# Refining a Minibinder for Magnesium-Dependent Phosphatase-1

The target is magnesium-dependent phosphatase-1, from the TACK group of archaea.

Target sequence: MGRLIKLIVLDVDRTIWSHQNSSDLVPPFKLLSTNLVEDRYGSKVRLNEKLREFLEFSRKKGLLLSIASWNEPENVLELLSMFSIVNYFVFPTIEPHPNKSHMIQKIISNLGEKGIRISPEEILYIDDRDIHLREVRAILGNVLFLKYGSDVKNWQEVVNVVKSMIG

Starting binder sequence: MTELQKRIKKLFGLSDKDAKAFEEYINEVIEKEREEGSSAAFTIEANLDNPAALFELLKKWRKRNGDDDDFEAFLDYLRR

Folding the sequences together gives this model.
């Protein structure tokens, strides 16, 4: 039986934005344009094309969004704030360890405390790398997965695929 | 004084009057999103204990009030 997704969990680096490792960036950050931030040393962070459209689409369809990111939390949270997209993500979880399953479990647990129960088949996990997927599925169950940059090439393609997952 | 007002005052150094007004703004945003059936109502409400989420709302509240120039000076003050 196919279940409709309720929660989309995103990685950040090379998924939400262009930069490969947010923990390498050095504040203070400067907003150069709506979709472009620069760190102290001129390193650029650009939101990936049509990410904002995906965020609005998901919100209007009643989908919950969150983040599970292997990073130091301060830079990621500050970047989300600079782009004015923090409040798209419920319980964004950024931790300096590789165990994405534990981060996603925290998101699920926090949702449960607020009265929303999420089963693994109702989760779409999007990441530019699949290196965590085996561990995530071993601990959480049959989460759906899209490899950003491979299974989908851009956020418009993500929107198109997600439409088939919500009916 | 609500727990949210206390947190807002502590995090951002706001007066009692401003903390109350900011909480009223937050409630307006949540209610508007709820009326539209948007998941944002749940997300914003669930994230009220997250300082980054509150700060993003504060920036939007100040911008709505026309305080953009004063807002940068305010942020510089908070960073001292």
């Amino acid at each position: 039986m196919g279940r409709l997704i309720k929660l989309i969990v995103l990685d950040v680096d090379r998924t939400i934005w262009s930069h490969q490792n947010s923990s390498d960036l050095v504040p203070p950050f400067k907003l150069l344009s709506t979709n472009l931030v620069e760190d102290r040393y001129g390193s650029k962070v650009r939101l990936n094309e049509k990410l904002r459209e995906f965020l609005e689409f998901s919100r209007k369809k009643g989908l919950l969004l969150s983040i599970a990111s292997w990073n130091e939390p301060e830079n990621v949270l500050e970047l989300l704030s600079m782009f004015s997209i923090v409040n798209y993500f419920v319980f964004p979880t950024i931790e300096p360890h590789p165990n994405k399953s534990h981060m996603i479990q925290k998101i699920i647990s926090n949702l449960g405390e607020k009265g929303i129960r999420i089963s693994p088949e109702e989760i779409l996990y999007i990441d530019d790398r699949d290196i965590h997927l085996r561990e995530v599925r071993a601990i959480l169950g049959n989460v759906l997965f899209l490899k950003y940059g491979s299974d989908v090439k851009n956020w418009q393609e993500v929107v198109n695929v997600v439409k088939s997952m919500i009916g | 004084m609500t727990e949210l007002q206390k947190r807002i005052k502590k995090l951002f150094g706001l007066s009692d009057k401003d903390a109350k007004a900011f909480e009223e703004y937050i409630n307006e945003v949540i209610e508007k999103e709820r009326e539209e059936g948007s998941s944002a109502a749940f997300t914003i409400e669930a994230n009220l204990d997250n300082p980054a989420a509150l700060f993003e709302l504060l920036k939007k509240w100040r911008k709505r009030n026309g305080d953009d120039d004063d807002f940068e000076a305010f942020l510089d003050y908070l960073r001292r």

Every structure and every change in binding described here was computed by a model that judges predicted interfaces; none was measured.

## A40→Q and E56→D

This mutant changed two helix positions on the binder, and a large loss in binding was predicted. The working design, here still the starting binder, was kept. A40 had packed against the target's R59, while E56 had reached the backbone of I85, V86 and N87. The model could not place the mutant dependably, so its new contacts are unknown. Q is much bulkier than A and may have crowded R59, but the pair was not separated.

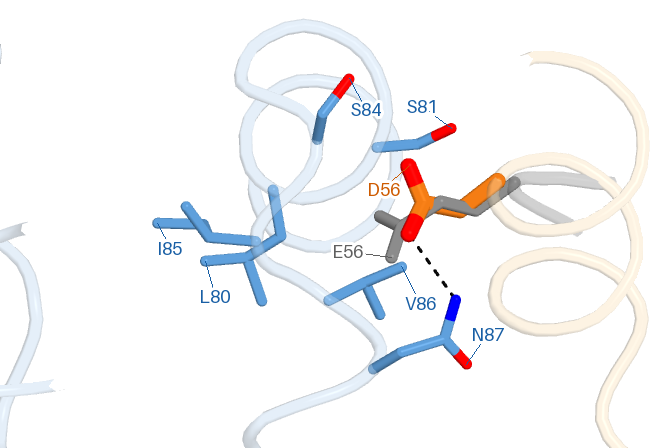
Close-up of E56→D, with the old side chain in gray, the new one in orange and target residues including S81, S84, I85, V86 and N87 in blue. Throughout, dashed lines are the polar contacts of just the one model drawn; the text follows the consensus of the predictions, so the two can differ.

## S38→W and A46→S

The second mutant paired a loop swap, S38→W, with a helix swap, A46→S. It was expected to be a much weaker binder, and the working design stayed as it was. S38 had only grazed the target's R59, and A46 had packed on F91. No reliable arrangement was predicted for the mutant. The large ring system of W may have been hard to fit beside R59, though A46→S cannot be cleared of blame.

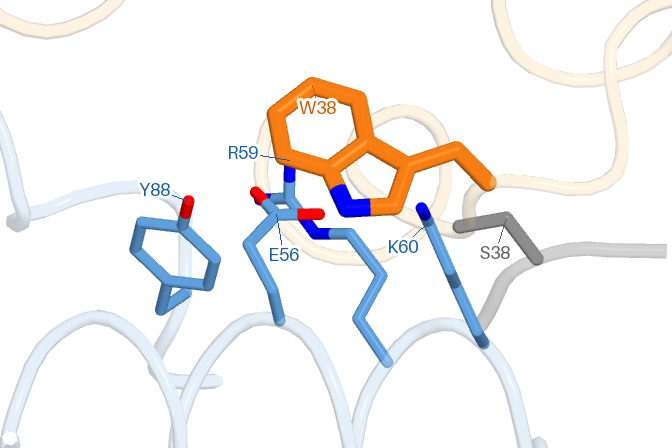
Close-up of S38→W, laid onto the earlier design's position, with the target's R59, K60 and Y88 among the residues drawn.

## A52→Q and A53→V

Two neighboring alanines in the binder's fourth helix were enlarged together. The calculation strongly disfavored the result, which was discarded. A52 had packed on the target's L77, and A53 had made a hydrogen bond to N87 through its own backbone. That bond does not depend on the side chain, so the added bulk is the likelier problem, at one position or both. The predicted interface was too uncertain to show which.

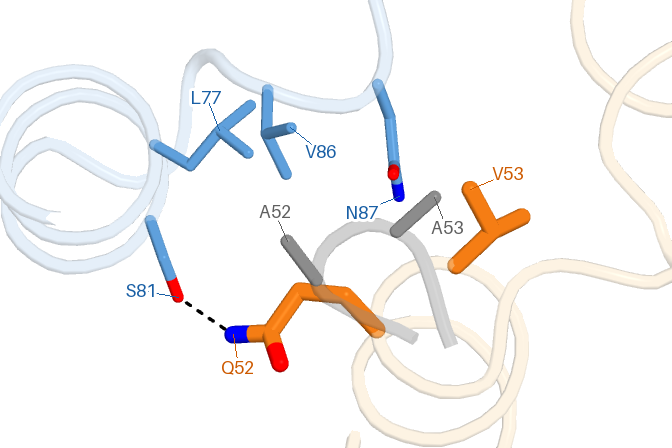
Close-up of A52→Q and A53→V, with the target's L77, S81, V86 and N87.

## E33→Q and N47→T

Here E33, on the second helix, lost its charge, and N47, on the third, lost its amide. The combination was predicted to be severely damaging, and the working design was retained. E33 had come only marginally near the target's R59. N47 was more engaged: its side chain had hydrogen-bonded to the backbone of F89 and F91. T is shorter and has no amide, so it may have been unable to replace those bonds.

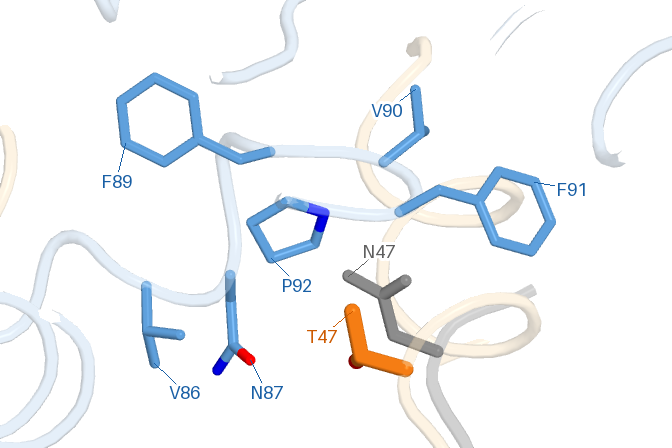
Close-up of N47→T, with target residues including F89, V90, F91 and P92.

## S38→V, A40→E, N50→I and F55→Q

Four swaps were made at once, and predicted binding was greatly reduced, so none was carried forward. A40 had packed on the target's R59; the other three had made only slight contact, S38 with R59, N50 with P92 and F55 with S81. E40 would bring a negative charge toward positively charged R59, which sounds helpful, yet its size may have counted against it. With four changes and no dependable model of the complex, that remains a guess.

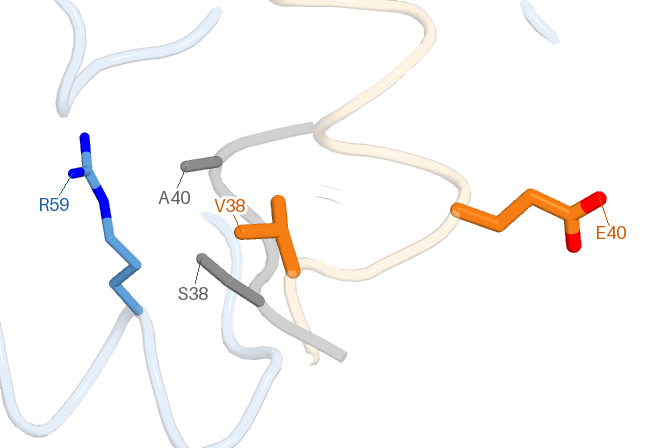
Close-up of S38→V and A40→E, laid onto the earlier design's position, with the target's R59.

## T43→V and L57→R

One swap removed a hydroxyl from the third helix; the other put a positive charge on the fourth. A large predicted loss followed, and the working design remained in place. T43 had packed on the target's F89 and V90, where a greasy V of similar size looks compatible. L57 had merely brushed N87. The old contacts do not explain so large a loss, and no trustworthy new ones were available.

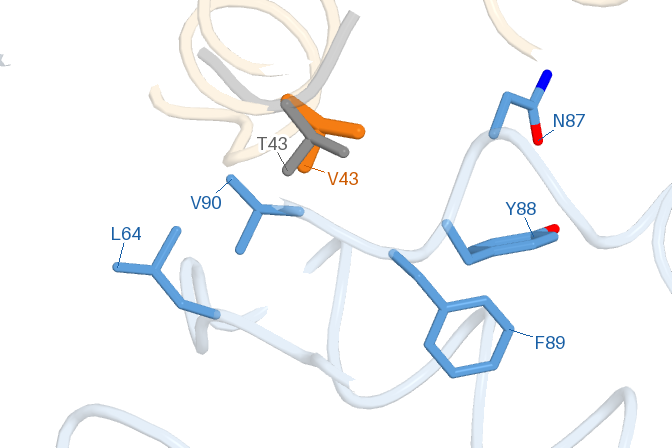
Close-up of T43→V, with target residues including N87, F89 and V90.

## E33→Q, T43→L, A46→I and N47→H

This mutant altered one position on the second helix and three on the third. It was predicted to bind far less well and was set aside. T43, A46 and N47 had together covered the target's F89, V90 and F91, with N47 bonded to the backbone of F89 and F91. All three replacements there were larger, and crowding is a reasonable suspicion. The model gave no settled interface, so the four effects cannot be divided.

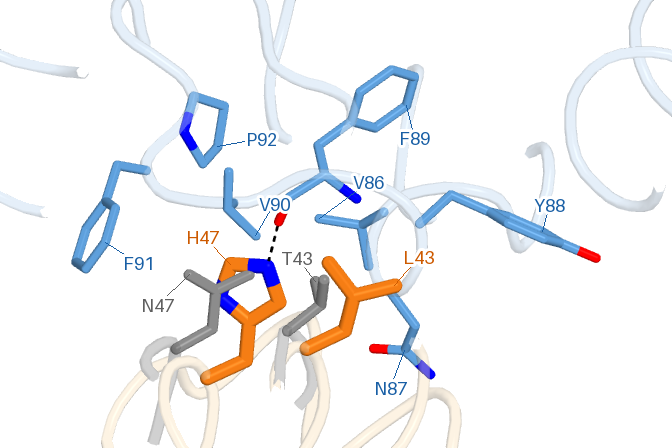
Close-up of T43→L and N47→H, with target residues including F89, V90 and F91.

## G37→N, S39→L, T43→L and A53→Q

Four swaps were again combined, and again the calculation disfavored them heavily; the working design was unchanged. S39 had been the busiest of these residues. Its backbone had bonded to the backbone of the target's R59, its side chain to the backbone of L63, and it had packed on G62. L has no hydroxyl and could not keep the side-chain bond, a plausible contributor to the loss, though not an isolated one.

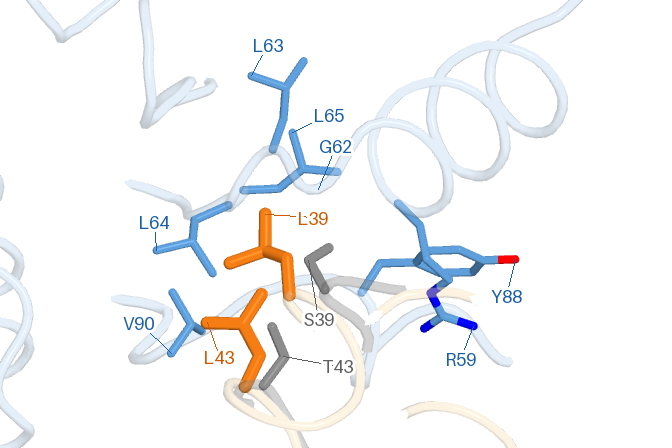
Close-up of S39→L and T43→L, laid onto the earlier design's position, with target residues including R59, G62, L63 and V90.

## T43→V, E56→D, F74→L and L75→R

This mutant joined two swaps already seen in other company with two on the fifth helix. It was predicted to be a stronger binder, and all four swaps entered the working design. V43 still packed on the target's F89 and V90. D56 kept bonds to the backbone of I85 and V86 and gained one to S81, but lost its contacts with N87.

Neither F74 nor L74 held a steady contact, whereas R75 formed a salt bridge with E78. That pairing of opposite charges may have helped. Elsewhere S38 gained a hydrogen bond to R59, and K59 lost one of its bonds to S81. The gain belongs to the set, but it shows that neither T43→V nor E56→D was ruinous in this context.

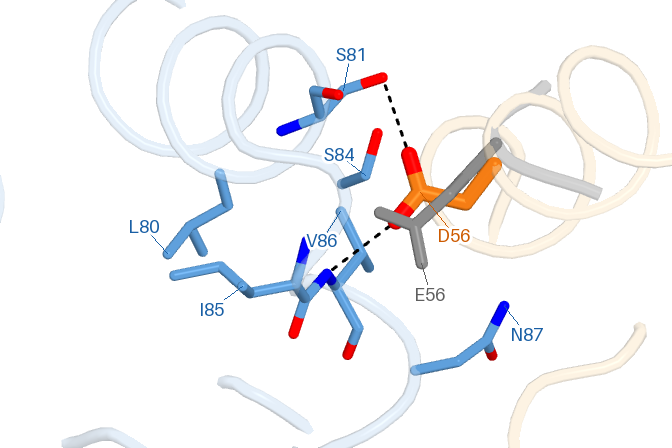
Close-up of E56→D, with the target's L80, S81, S84, I85, V86 and N87.

## S38→Y and S39→E

Two adjacent serines were replaced where the loop meets the third helix. Predicted binding fell sharply, and the working design was kept. S38 now bonded to and packed on the target's R59, while S39 held its bonds to R59 and L63. Both newcomers were much larger than S, so crowding is a fair inference. The model offered no dependable contacts for the mutant.

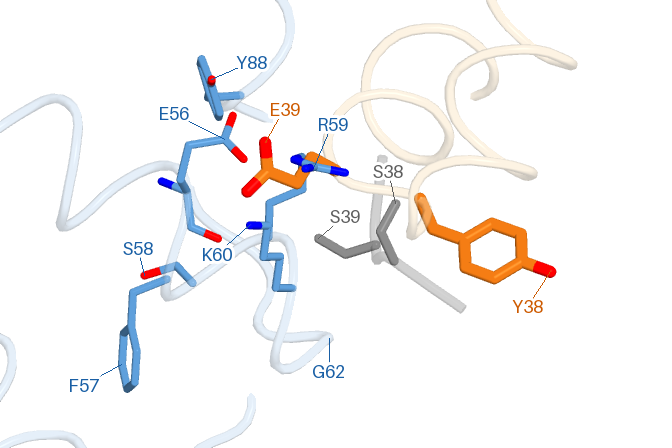
Close-up of S38→Y and S39→E, laid onto the earlier design's position, with target residues including R59, K60 and G62.

## S38→T and D69→P

A conservative loop swap was paired with a proline in a second loop. The mutant was predicted to be advantageous, and both swaps were carried forward. T38 still packed on the target's R59 but lost the hydrogen bond S38 had made. Position 69 had no steady target contact before or after. The contacts therefore do not account for the gain.

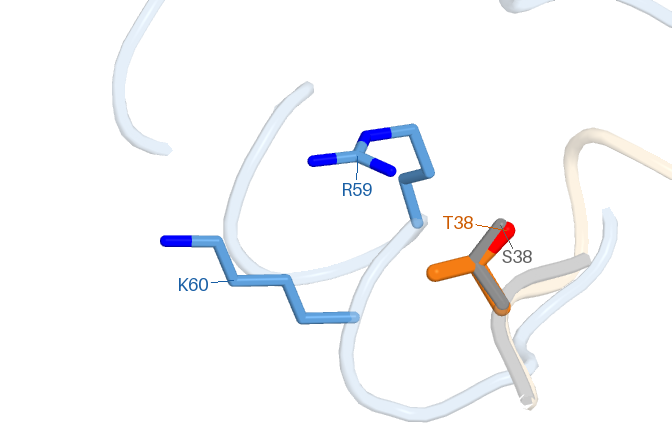
Close-up of S38→T, with the target's R59 and K60.

## A46→S and D56→N

One small helix residue gained a hydroxyl, and one acid became its neutral amide. A predicted loss resulted, plain but not as severe as many before it, and neither swap was kept. S46 still packed on the target's F91. N56 bonded to S81 but no longer to the backbone of I85 and V86, which suggests that the acid's charge mattered. N47 also lost its bond to F91, and I44 its packing on N87.

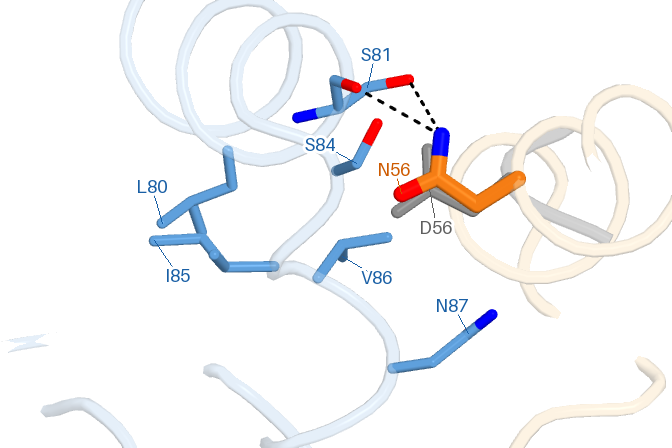
Close-up of D56→N, with target residues including S81, S84, I85 and V86.

## S39→Y and A53→N

Both swaps put larger side chains at close-fitting helix positions. The mutant was expected to be a far weaker binder, and the working design stood. S39 had bonded to the target's R59 and L63 and packed on G62; A53 had used its backbone to bond to N87. Extra bulk may have disturbed either site, but the predicted complex was too unsettled to tell them apart.

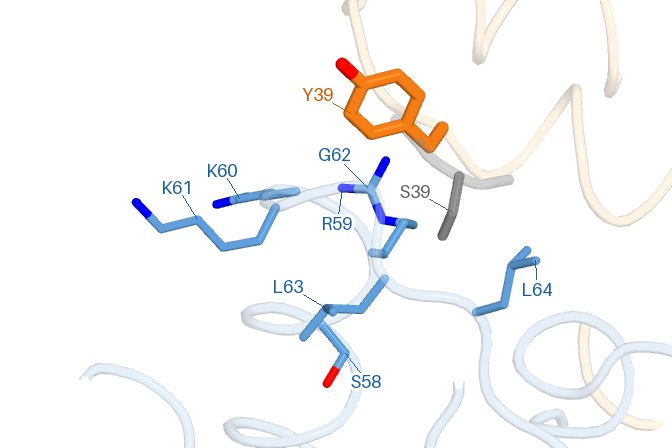
Close-up of S39→Y, laid onto the earlier design's position, with target residues including R59, G62 and L63.

## E33→I, F42→L, D56→P and R75→K

These four swaps touched four separate helices, and they were predicted to be highly damaging together. None was retained. By this stage E33 formed a salt bridge with the target's R59, D56 bonded to S81 and the I85–V86 backbone, and R75 paired with E78. F42 packed among L64, V90, L111, K114 and I116. I33 and P56 both gave up a negative charge, a likely part of the loss, though the share of each swap is unknown.

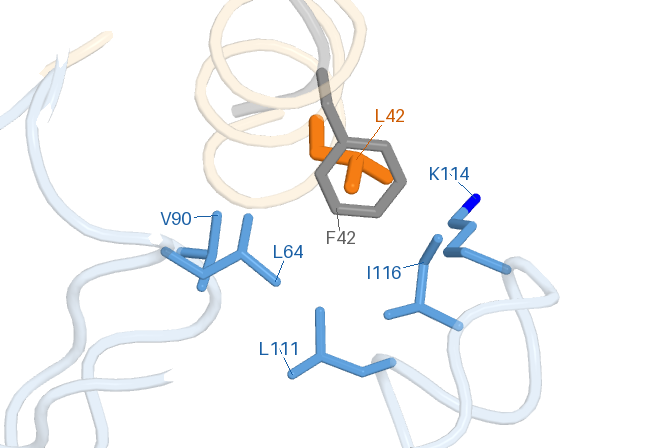
Close-up of F42→L, with the target's L64, V90, L111, K114 and I116.

## F71→M and L78→T

Two swaps near the end of the binder left predicted binding essentially unchanged, and the working design was not altered. F71 had packed on the target's M82, a contact M71 did not keep. L78 had packed on L77 and E78, while T78 only skimmed E78. R79 also lost its packing on P27 and E74. These contacts seem to have contributed little to the prediction.

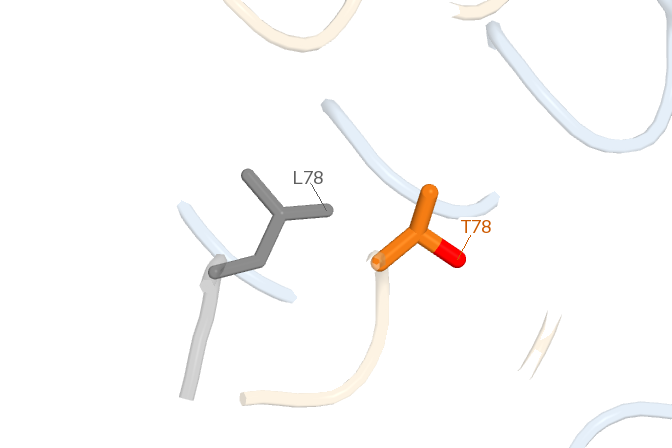
Close-up of L78→T, with the old binder laid onto the new position and no target residue near enough to be drawn.

## A40→G and A73→P

One swap trimmed the third helix beside the target's R59, and the other placed a proline in the loop before the fifth. Predicted binding improved, and both became part of the working design. G40 touched R59 only lightly, yet E33 now packed on R59 and E36 formed a new salt bridge with it. The smaller residue may have left R59 freer to meet these acids. P73 came only slightly near E78, and its share of the gain is unknown.

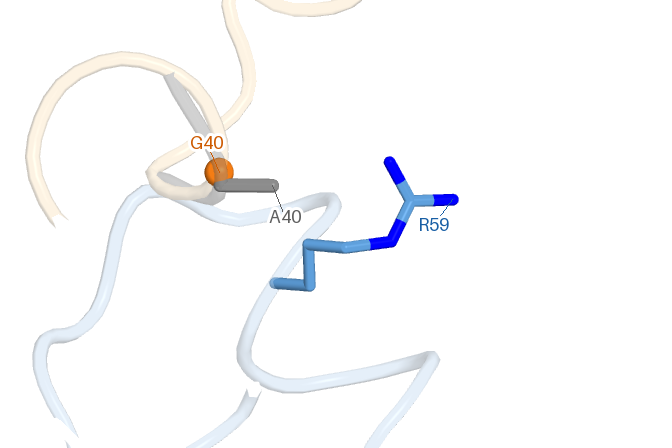
Close-up of A40→G, with the target's R59.

## A53→E and F55→I

The fourth helix received a larger, charged residue and a smaller greasy one. The calculation disfavored the mutant, a plain loss, and the working design was kept. E53 packed on the target's N87, but the backbone hydrogen bond made by A53 was gone. I55 skimmed S81 much as F55 had. E36 lost its salt bridge with R59, and D56 its bond to S81. Bulk at position 53 is a reasonable suspect, though F55→I was never tested alone.

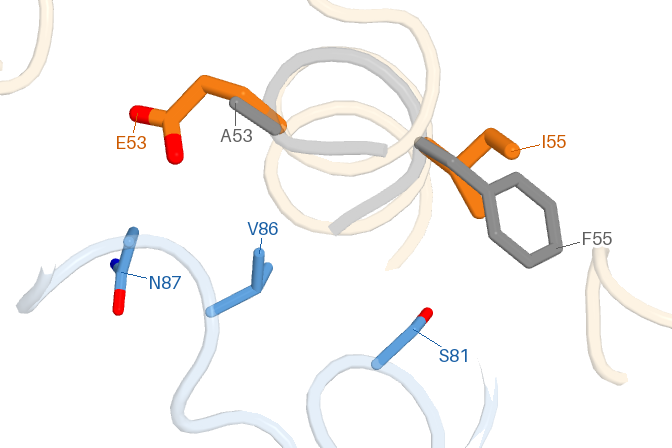
Close-up of A53→E and F55→I, with the target's S81, V86 and N87.

## The best design

The best design overall was the one that took in A40→G and A73→P, on top of S38→T, D69→P, T43→V, E56→D, F74→L and L75→R. It was predicted to be a far stronger binder than the starting design.

Final binder sequence: MTELQKRIKKLFGLSDKDAKAFEEYINEVIEKEREEGTSGAFVIEANLDNPAALFDLLKKWRKRNGDDPDFEPLRDYLRR

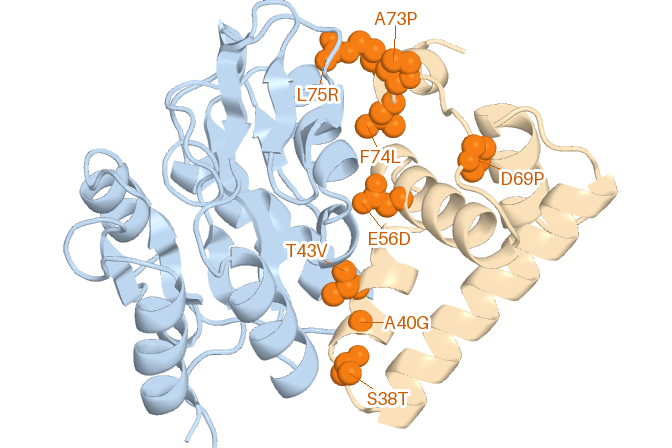
The whole final complex, with the target in pale blue, the binder in pale orange and the side chains that differ from the start as orange spheres.

## What this target wants from a binder

The predictions favor acids around the target's R59. In the final model E33 and E36 both form salt bridges with it, and every mutant that removed the charge at 33 fared much worse, though always alongside other swaps. Nearby positions should stay small. T was accepted at 38 and G at 40, while W, Y and V at 38, and Q and E at 40, appeared only in failures. S39 is best left alone: L, E and Y all coincided with large losses.

The third helix needs a greasy face. F42 fills the pocket formed by L64, L111, K114 and I116, and its one replacement, L, came in a failed group. V43 suits V90, whereas L there appeared only in losing mutants. N47 should be kept for its bonds to the backbone of F89 and F91; T and H both accompanied failures. A46 is safest small and unchanged.

On the fourth helix, a short acid at 56 serves S81 and the backbone of I85 and V86; N and P came with losses. A53 should remain small beside N87, since V, Q, N and E all accompanied weaker predictions. K59, never varied, also bonds to S81.

On the fifth helix, positive charge suits the target's E74 and E78. R75 pairs with both in the final model, and R79 with E74. Positions 71 and 78 look more forgiving. Above all, the predictions warn against bulk at the tight positions and against losing the acids that face R59 and the I85–V86 backbone. Because most swaps were tested in groups, these are leanings rather than proven rules.